A glutamate on an exposed strand is the most distinctive residue of this site on uL30, a large ribosomal subunit protein from Pseudomonadota. In our starting nanobody, CDR3 met it with a backbone hydrogen bond, a threonine and an arginine. The structures and binding effects that follow were all computed, and none was measured.

The target sequence: MTAKEKNAAVKKIRVTLVKGTTQTLGKHRECVKGLGLRHRHHTVEVEDTPSIRGMINKVSYLVKVEGEA

The starting nanobody: QVQLQESGGGLVQAGGSLRLSCAASGRTSSLNAMGWFRQAPGKEREFVATIGLVGGNTYYTDSVKGRFTISRDNAKNTVYLQMNSLKPDDTAVYYCAARSYITLNYDDESRYNYWGQGTQVTVSS

A model of the two together, with the target as the first chain:
């Protein structure tokens, strides 16, 4: 399979930073940074893996996953 | 919807330097990272370097650390690979790649959804 075909199989989800990080723990700020979130209301696409979900869960109070209540 | 165009390849003597460029066009605001892979004849394509377009973090394969530097020009949507102290083992077609999403597997070619056509780098002894 080509790299393009393999990429089409990769599952992705969209995540939005909904709260600022100025009053948060340093390790939670690092999770937000690791998810690629730069500022409040920034939406990024991330690969849906257990590792990424773990990062999202750690900062679940700061983010919203699109299409998930 | 993102097109990538490499330039800067060529023939260079061992110990020399080259600078590769990759210009992105189209819907570039969706890009999260850009990087470089290379493929030597008879070998699988391998990761070289990547730079995050949000945080600016850089990652390199071990064999190029200290010799290659990846950088970006935000104003031009262009990424550069400065290749110093080149060795014959660096001879390959170098491909620019980009992805529109975050992954921890930054060195896996399957996580890059946009690709350039490649530029040849040949290092003579």
């Amino acid at each position: 399979m080509t790299a393009k075909e393999k990429n089409a199989a990769v599952k992705k989800i969209r995540v939005t930073l909904v709260k600022g990080t100025t009053q948060t723990l340093g390790k939670h700020r690092e999770c937000v940074k690791g998810l690629g979130l730069r500022h409040r209301h920034h939406t990024v696409e991330v690969e849906d893996t257990p590792s990424i979900r773990g990062m999202i869960n750690k900062v679940s109070y700061l983010v919203k996953v699109e299409g998930e209540a | 919807q993102v097109q990538l165009q490499e330039s800067g390849g060529g023939l260079v003597q061992a110990g020399g330097s080259l600078r590769l460029s990759c210009a992105a066009s189209g819907r570039t605001s969706s890009l999260n990272a850009m990087g470089w892979f290379r493929q030597a004849p008879g070998k699988e394509r391998e990761f070289v370097a990547t730079i995050g377009l949000v945080g600016g973090n850089t990652y390199y394969t071990d064999s190029v650390k200290g010799r290659f530097t990846i950088s970006r020009d935000n104003a031009k949507n262009t990424v550069y690979l400065q290749m110093n102290s080149l060795k014959p083992d660096d001879t390959a077609v170098y491909y620019c790649a980009a992805r529109s999403y975050i992954t921890l597997n930054y060195d896996d070619e399957s996580r890059y959804n946009y690709w350039g056509q490649g530029t040849q780098v040949t290092v003579s002894s």

Numbering runs sequentially along each chain, with no antibody scheme. That glutamate was the target's E47, flanked by a hydrophobic patch and the N-terminal helix. Each step placed mutations in the nanobody and was compared with the incumbent, the best design up to then.

## Step 1: position 100

We began in CDR3 with S100->A, where the serine only grazed target E45. The prediction was essentially unchanged, and the incumbent stayed. Alanine grazed E45 too, suggesting that the hydroxyl contributed little.

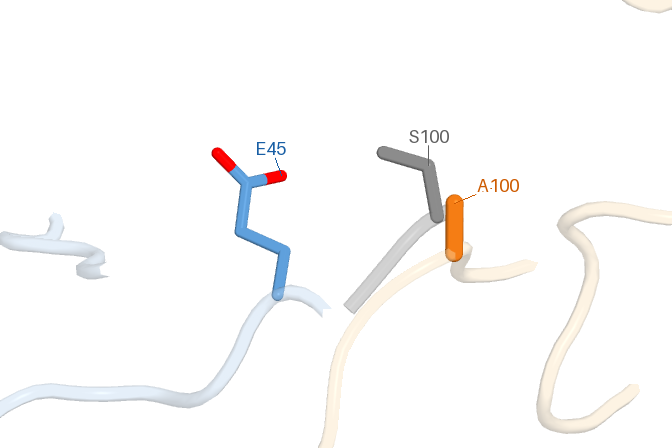
S100->A beside target E45, with the old side chain gray, the new one orange and target residues blue. Here and below, any dashes link polar atoms that lie close in one sampled model; the description keeps to bonds found in a majority of the models.

## Step 2: positions 100 and 111

S100->V/R111->H changed that serine along with the arginine that lay against target V10 and formed a salt bridge with E47. The modelled interaction got weaker, with no reliable pose. Histidine, shorter and mostly neutral, may have been unable to keep the bridge, though valine could also have contributed.

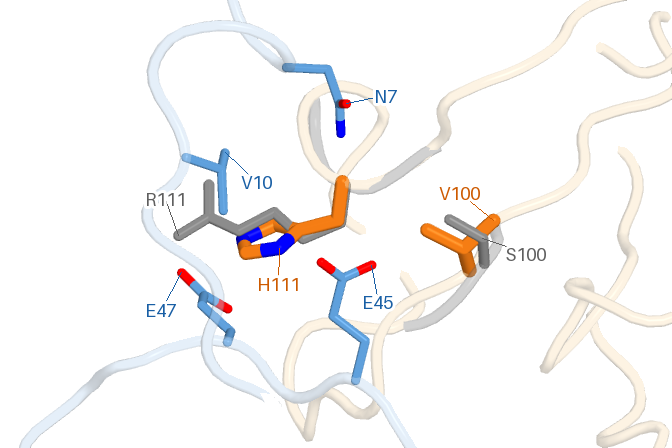
S100->V/R111->H overlaid on the earlier pose, near target V10, E45 and E47.

## Step 3: position 101

Y101->H replaced a tyrosine that hydrogen-bonded to target N7 and rested on V10, K12, E45 and E47. It came out behind in the prediction and could not be placed with confidence. The smaller, more polar ring probably covered that surface less well.

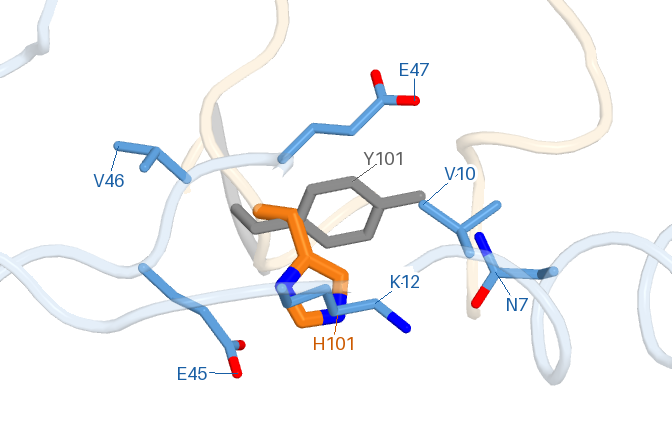
Y101->H overlaid on the earlier pose, among target N7, V10, K12, E45 and E47.

## Step 4: positions 101 and 111

Y101->M/R111->I altered both residues lying against target V10 and E47. This variant was expected to be a weaker binder, and its placement was uncertain. Hydrophobic bulk apparently could not stand in for ring and charge together.

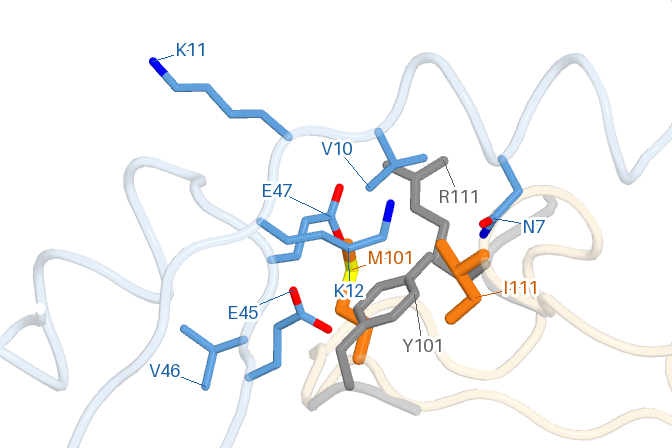
Y101->M/R111->I overlaid on the earlier pose, near target N7, V10, K12 and E47.

## Step 5: position 102

Next came I102->N. The isoleucine touched target L35, G36 and V46, while its backbone hydrogen-bonded to the backbone of E45 and E47. The modelled interaction weakened, leaving no trustworthy pose. A polar amide likely suited this greasy patch poorly.

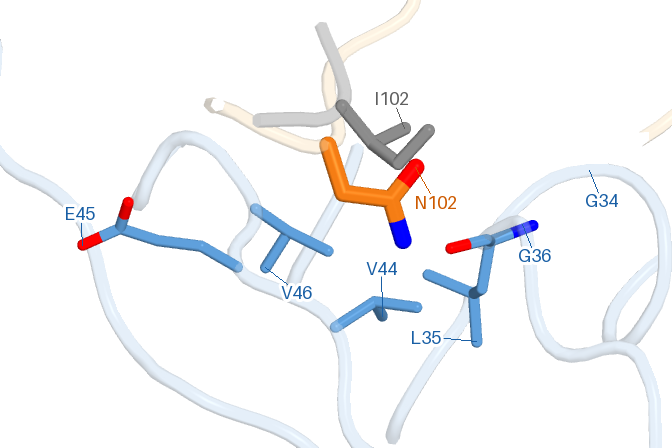
I102->N overlaid on the earlier pose, beside target L35, G36 and V46.

## Step 6: positions 101 and 112

Y101->G/Y112->L exchanged two tyrosines, one spread from target V10 to E47, the other just brushing N7. The pair fell behind in the prediction, without a dependable pose. Losing the broad ring at 101 was a plausible cause, but the effects were not separated.

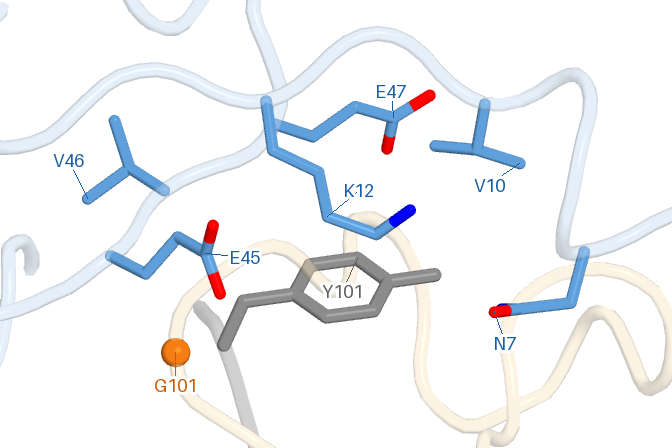
Y101->G overlaid on the earlier pose, facing target V10, K12, E45 and E47.

## Step 7: positions 102 and 112

I102->V/Y112->K trimmed the isoleucine on the target's L35 patch and put a charge where tyrosine had brushed N7. Predicted binding was weaker, and no convincing pose emerged. This step alone could not say which mutation mattered.

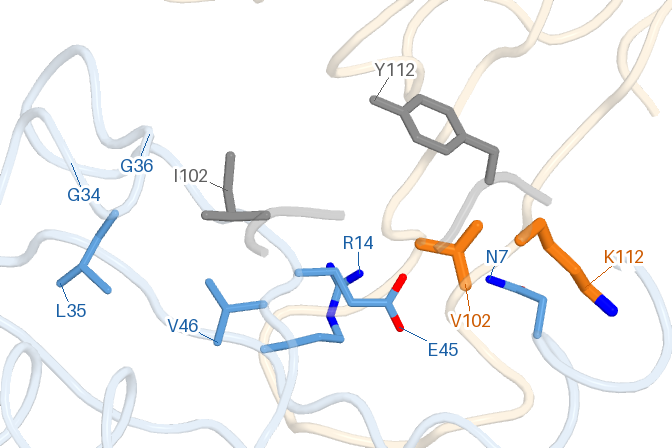
I102->V/Y112->K overlaid on the earlier pose, near target N7, L35 and V46.

## Step 8: position 102

I102->V was then tried alone, at the contact with target L35, G36 and V46. It came out ahead in the prediction and became the incumbent. Valine gave up G36 but kept L35, V46 and both backbone bonds, so perhaps the smaller side chain let the strands pair more comfortably. This also implicated Y112->K in step 7, despite that tyrosine's slight contact.

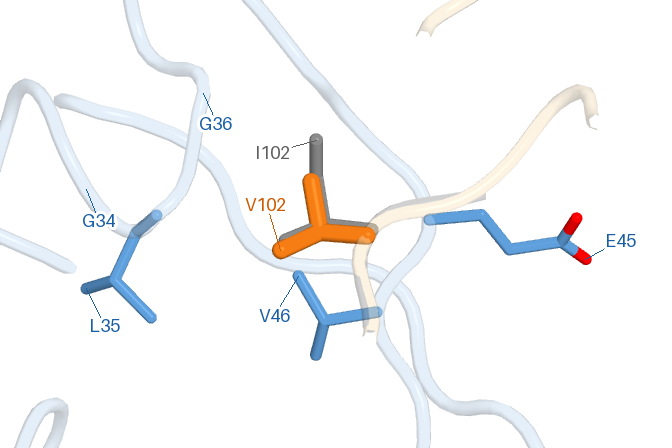
I102->V beside target L35, G36 and V46.

## Step 9: positions 102 and 103

V102->I/T103->S restored isoleucine against target L35 and V46, and changed a threonine that both touched and hydrogen-bonded to E47. The modelled interaction got weaker, and the pose became unreliable. Since isoleucine had held a pose in the starting design, threonine's methyl group probably mattered, perhaps by orienting the hydroxyl.

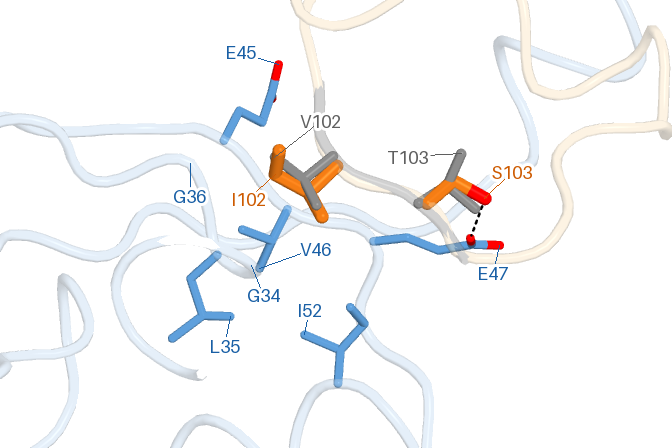
V102->I/T103->S near target L35, V46, E47 and I52.

## Step 10: position 113

N113->D put a negative charge on a residue that scarcely reached target N7. The result was expected to be a stronger binder, and it took over as incumbent. Aspartate gained a hydrogen bond to N7, plausibly because a carboxylate is a better acceptor than an amide.

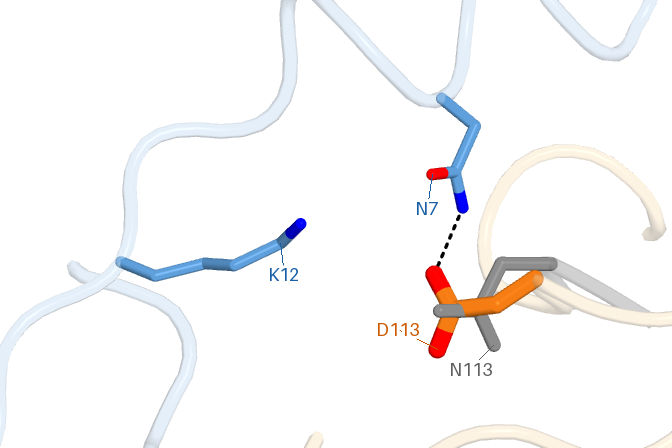
N113->D near target N7 and K12.

## Step 11: positions 100 and 113

S100->R/D113->L changed the serine skimming target E45 and the aspartate bonded to N7. The modelled interaction became much weaker, with no credible pose. Leucine could not make that bond, and arginine may have been too bulky; either could have been responsible.

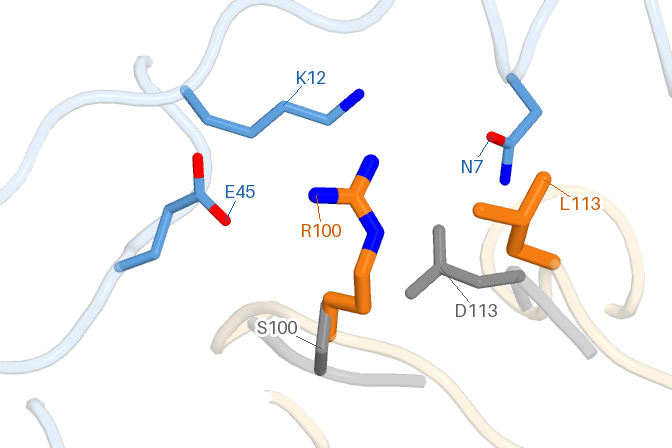
S100->R/D113->L near target N7, K12 and E45.

## Step 12: positions 53 and 57

In CDR2, L53->V/N57->T changed two residues without lasting target contact. The prediction put this pair ahead, and both were carried forward. Neither new residue made steady contact, so the interface did not explain the gain.

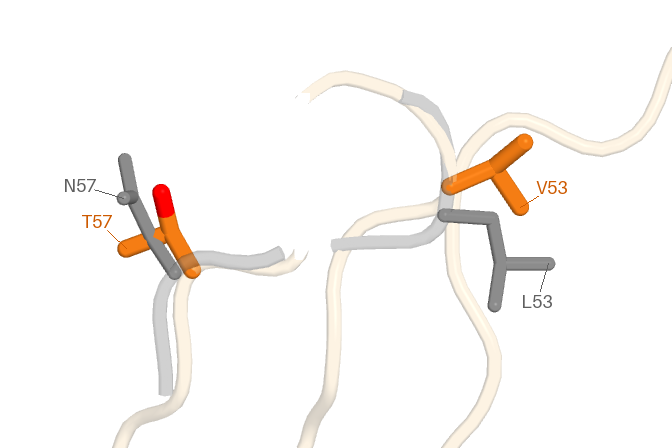
L53->V/N57->T, with no target residue close enough to draw.

## Step 13: position 100

S100->Q returned to the serine at the edge of target E45. This design was expected to be a much weaker binder and lacked a reliable pose. With alanine tolerated and every larger residue appearing in a losing variant, space here seemed tight.

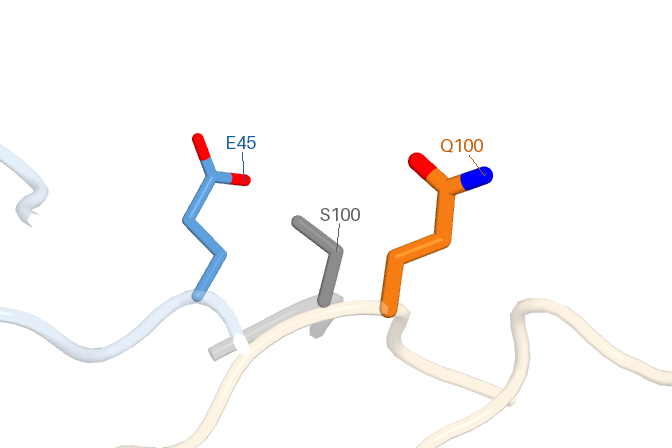
S100->Q beside target E45.

## Step 14: positions 104 and 111

L104->S/R111->T replaced the leucine then resting on target I52 and the arginine touching V10 and bridging to E47. It came out far behind in the prediction, its placement uncertain. A hydrophobic contact and a charge pair were presumably lost together, in unknown proportions.

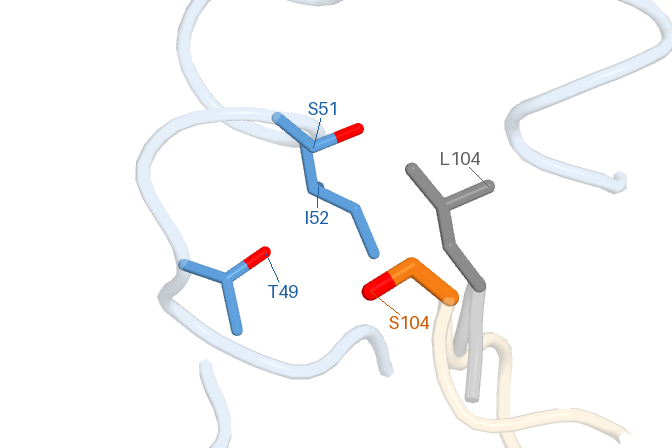
L104->S near target T49, S51 and I52.

## Step 15: positions 101 and 102

Y101->F/V102->R altered the ring over target V10, K12, E45 and E47, and the valine against L35 and V46. Modelled binding weakened sharply, and no dependable pose remained. A long, charged arginine probably fitted the hydrophobic patch badly, but phenylalanine was never tested alone.

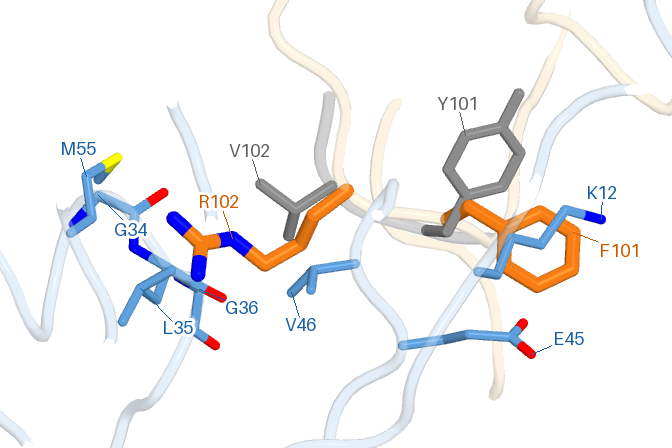
Y101->F/V102->R overlaid on the earlier pose, near target K12, L35, E45 and V46.

## Step 16: positions 29 and 52

S29->W/G52->N enlarged residues in CDR1 and CDR2, neither in steady contact with the target. The modelled interaction got stronger, giving a new incumbent. Both positions stayed clear of the target, yet the nanobody's L104 gained contacts with target S51 and M55. One or both mutations may have shifted how CDR3 sat.

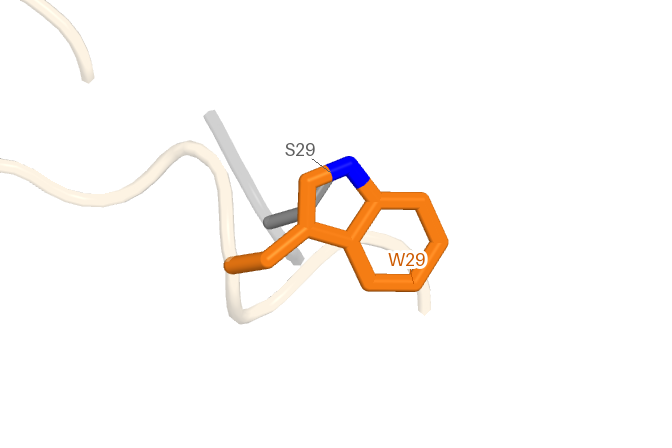
S29->W, with no target residue near enough to show.

## Step 17: positions 102 and 112

V102->G/Y112->Q removed the side chain against target L35 and V46 and swapped the tyrosine grazing N7. The prediction placed it far behind, with no trustworthy pose. Glycine may have emptied the patch and loosened the strand, though step 7 made position 112 suspect too.

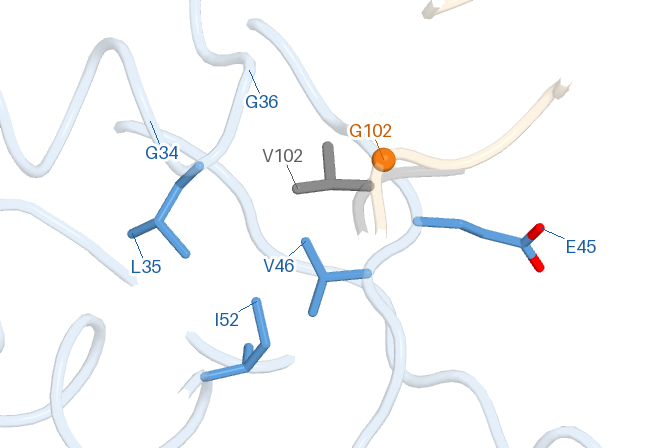
V102->G overlaid on the earlier pose, beside target L35, E45 and V46.

## Step 18: positions 31 and 54

L31->M/V54->L changed a CDR1 leucine that brushed target R38 and a CDR2 valine lying on G36 and R38. The variant was expected to be a much weaker binder. L54 added target K33, but M31 made no steady contact, and the nanobody's L104 and S110 lost target M55 and A3, respectively. Extra bulk at this edge may have tilted the nanobody, although neither mutation was isolated.

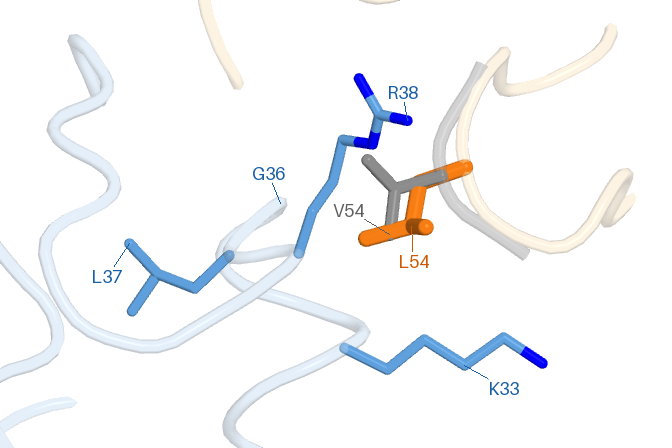
V54->L near target K33, G36 and R38.

## What this target wants

The best design was the one from step 16, carrying S29->W/G52->N/L53->V/N57->T/I102->V/N113->D. It came out far ahead of the start in the prediction, with a confidently modelled interface.

Its sequence: QVQLQESGGGLVQAGGSLRLSCAASGRTWSLNAMGWFRQAPGKEREFVATINVVGGTTYYTDSVKGRFTISRDNAKNTVYLQMNSLKPDDTAVYYCAARSYVTLNYDDESRYDYWGQGTQVTVSS

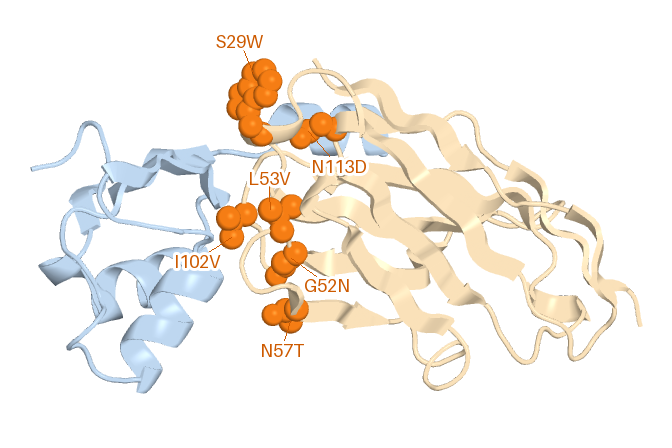
The final complex, with the target pale blue, the nanobody pale orange and side chains that differ from the start as orange spheres.

The predictions favored a CDR3 paired, backbone to backbone, with target E45 and E47. They preferred tyrosine at 101 across target V10 to E47, and a compact hydrophobic valine at 102 against L35 and V46. Target E47 was served by the hydroxyl of T103 and the positive charge of R111, and target N7 by the carboxylate of D113 and the backbone of S110. The nanobody's L104 covered target I52 and M55, and its V54 lay on G36 and R38. Paired mutations away from the interface also helped, for reasons less clear.

The predictions argued against bulk at 100 and polar residues at 102. With less certainty, since those mutations came in pairs, they also discouraged replacing L104, R111 or Y112, or enlarging V54.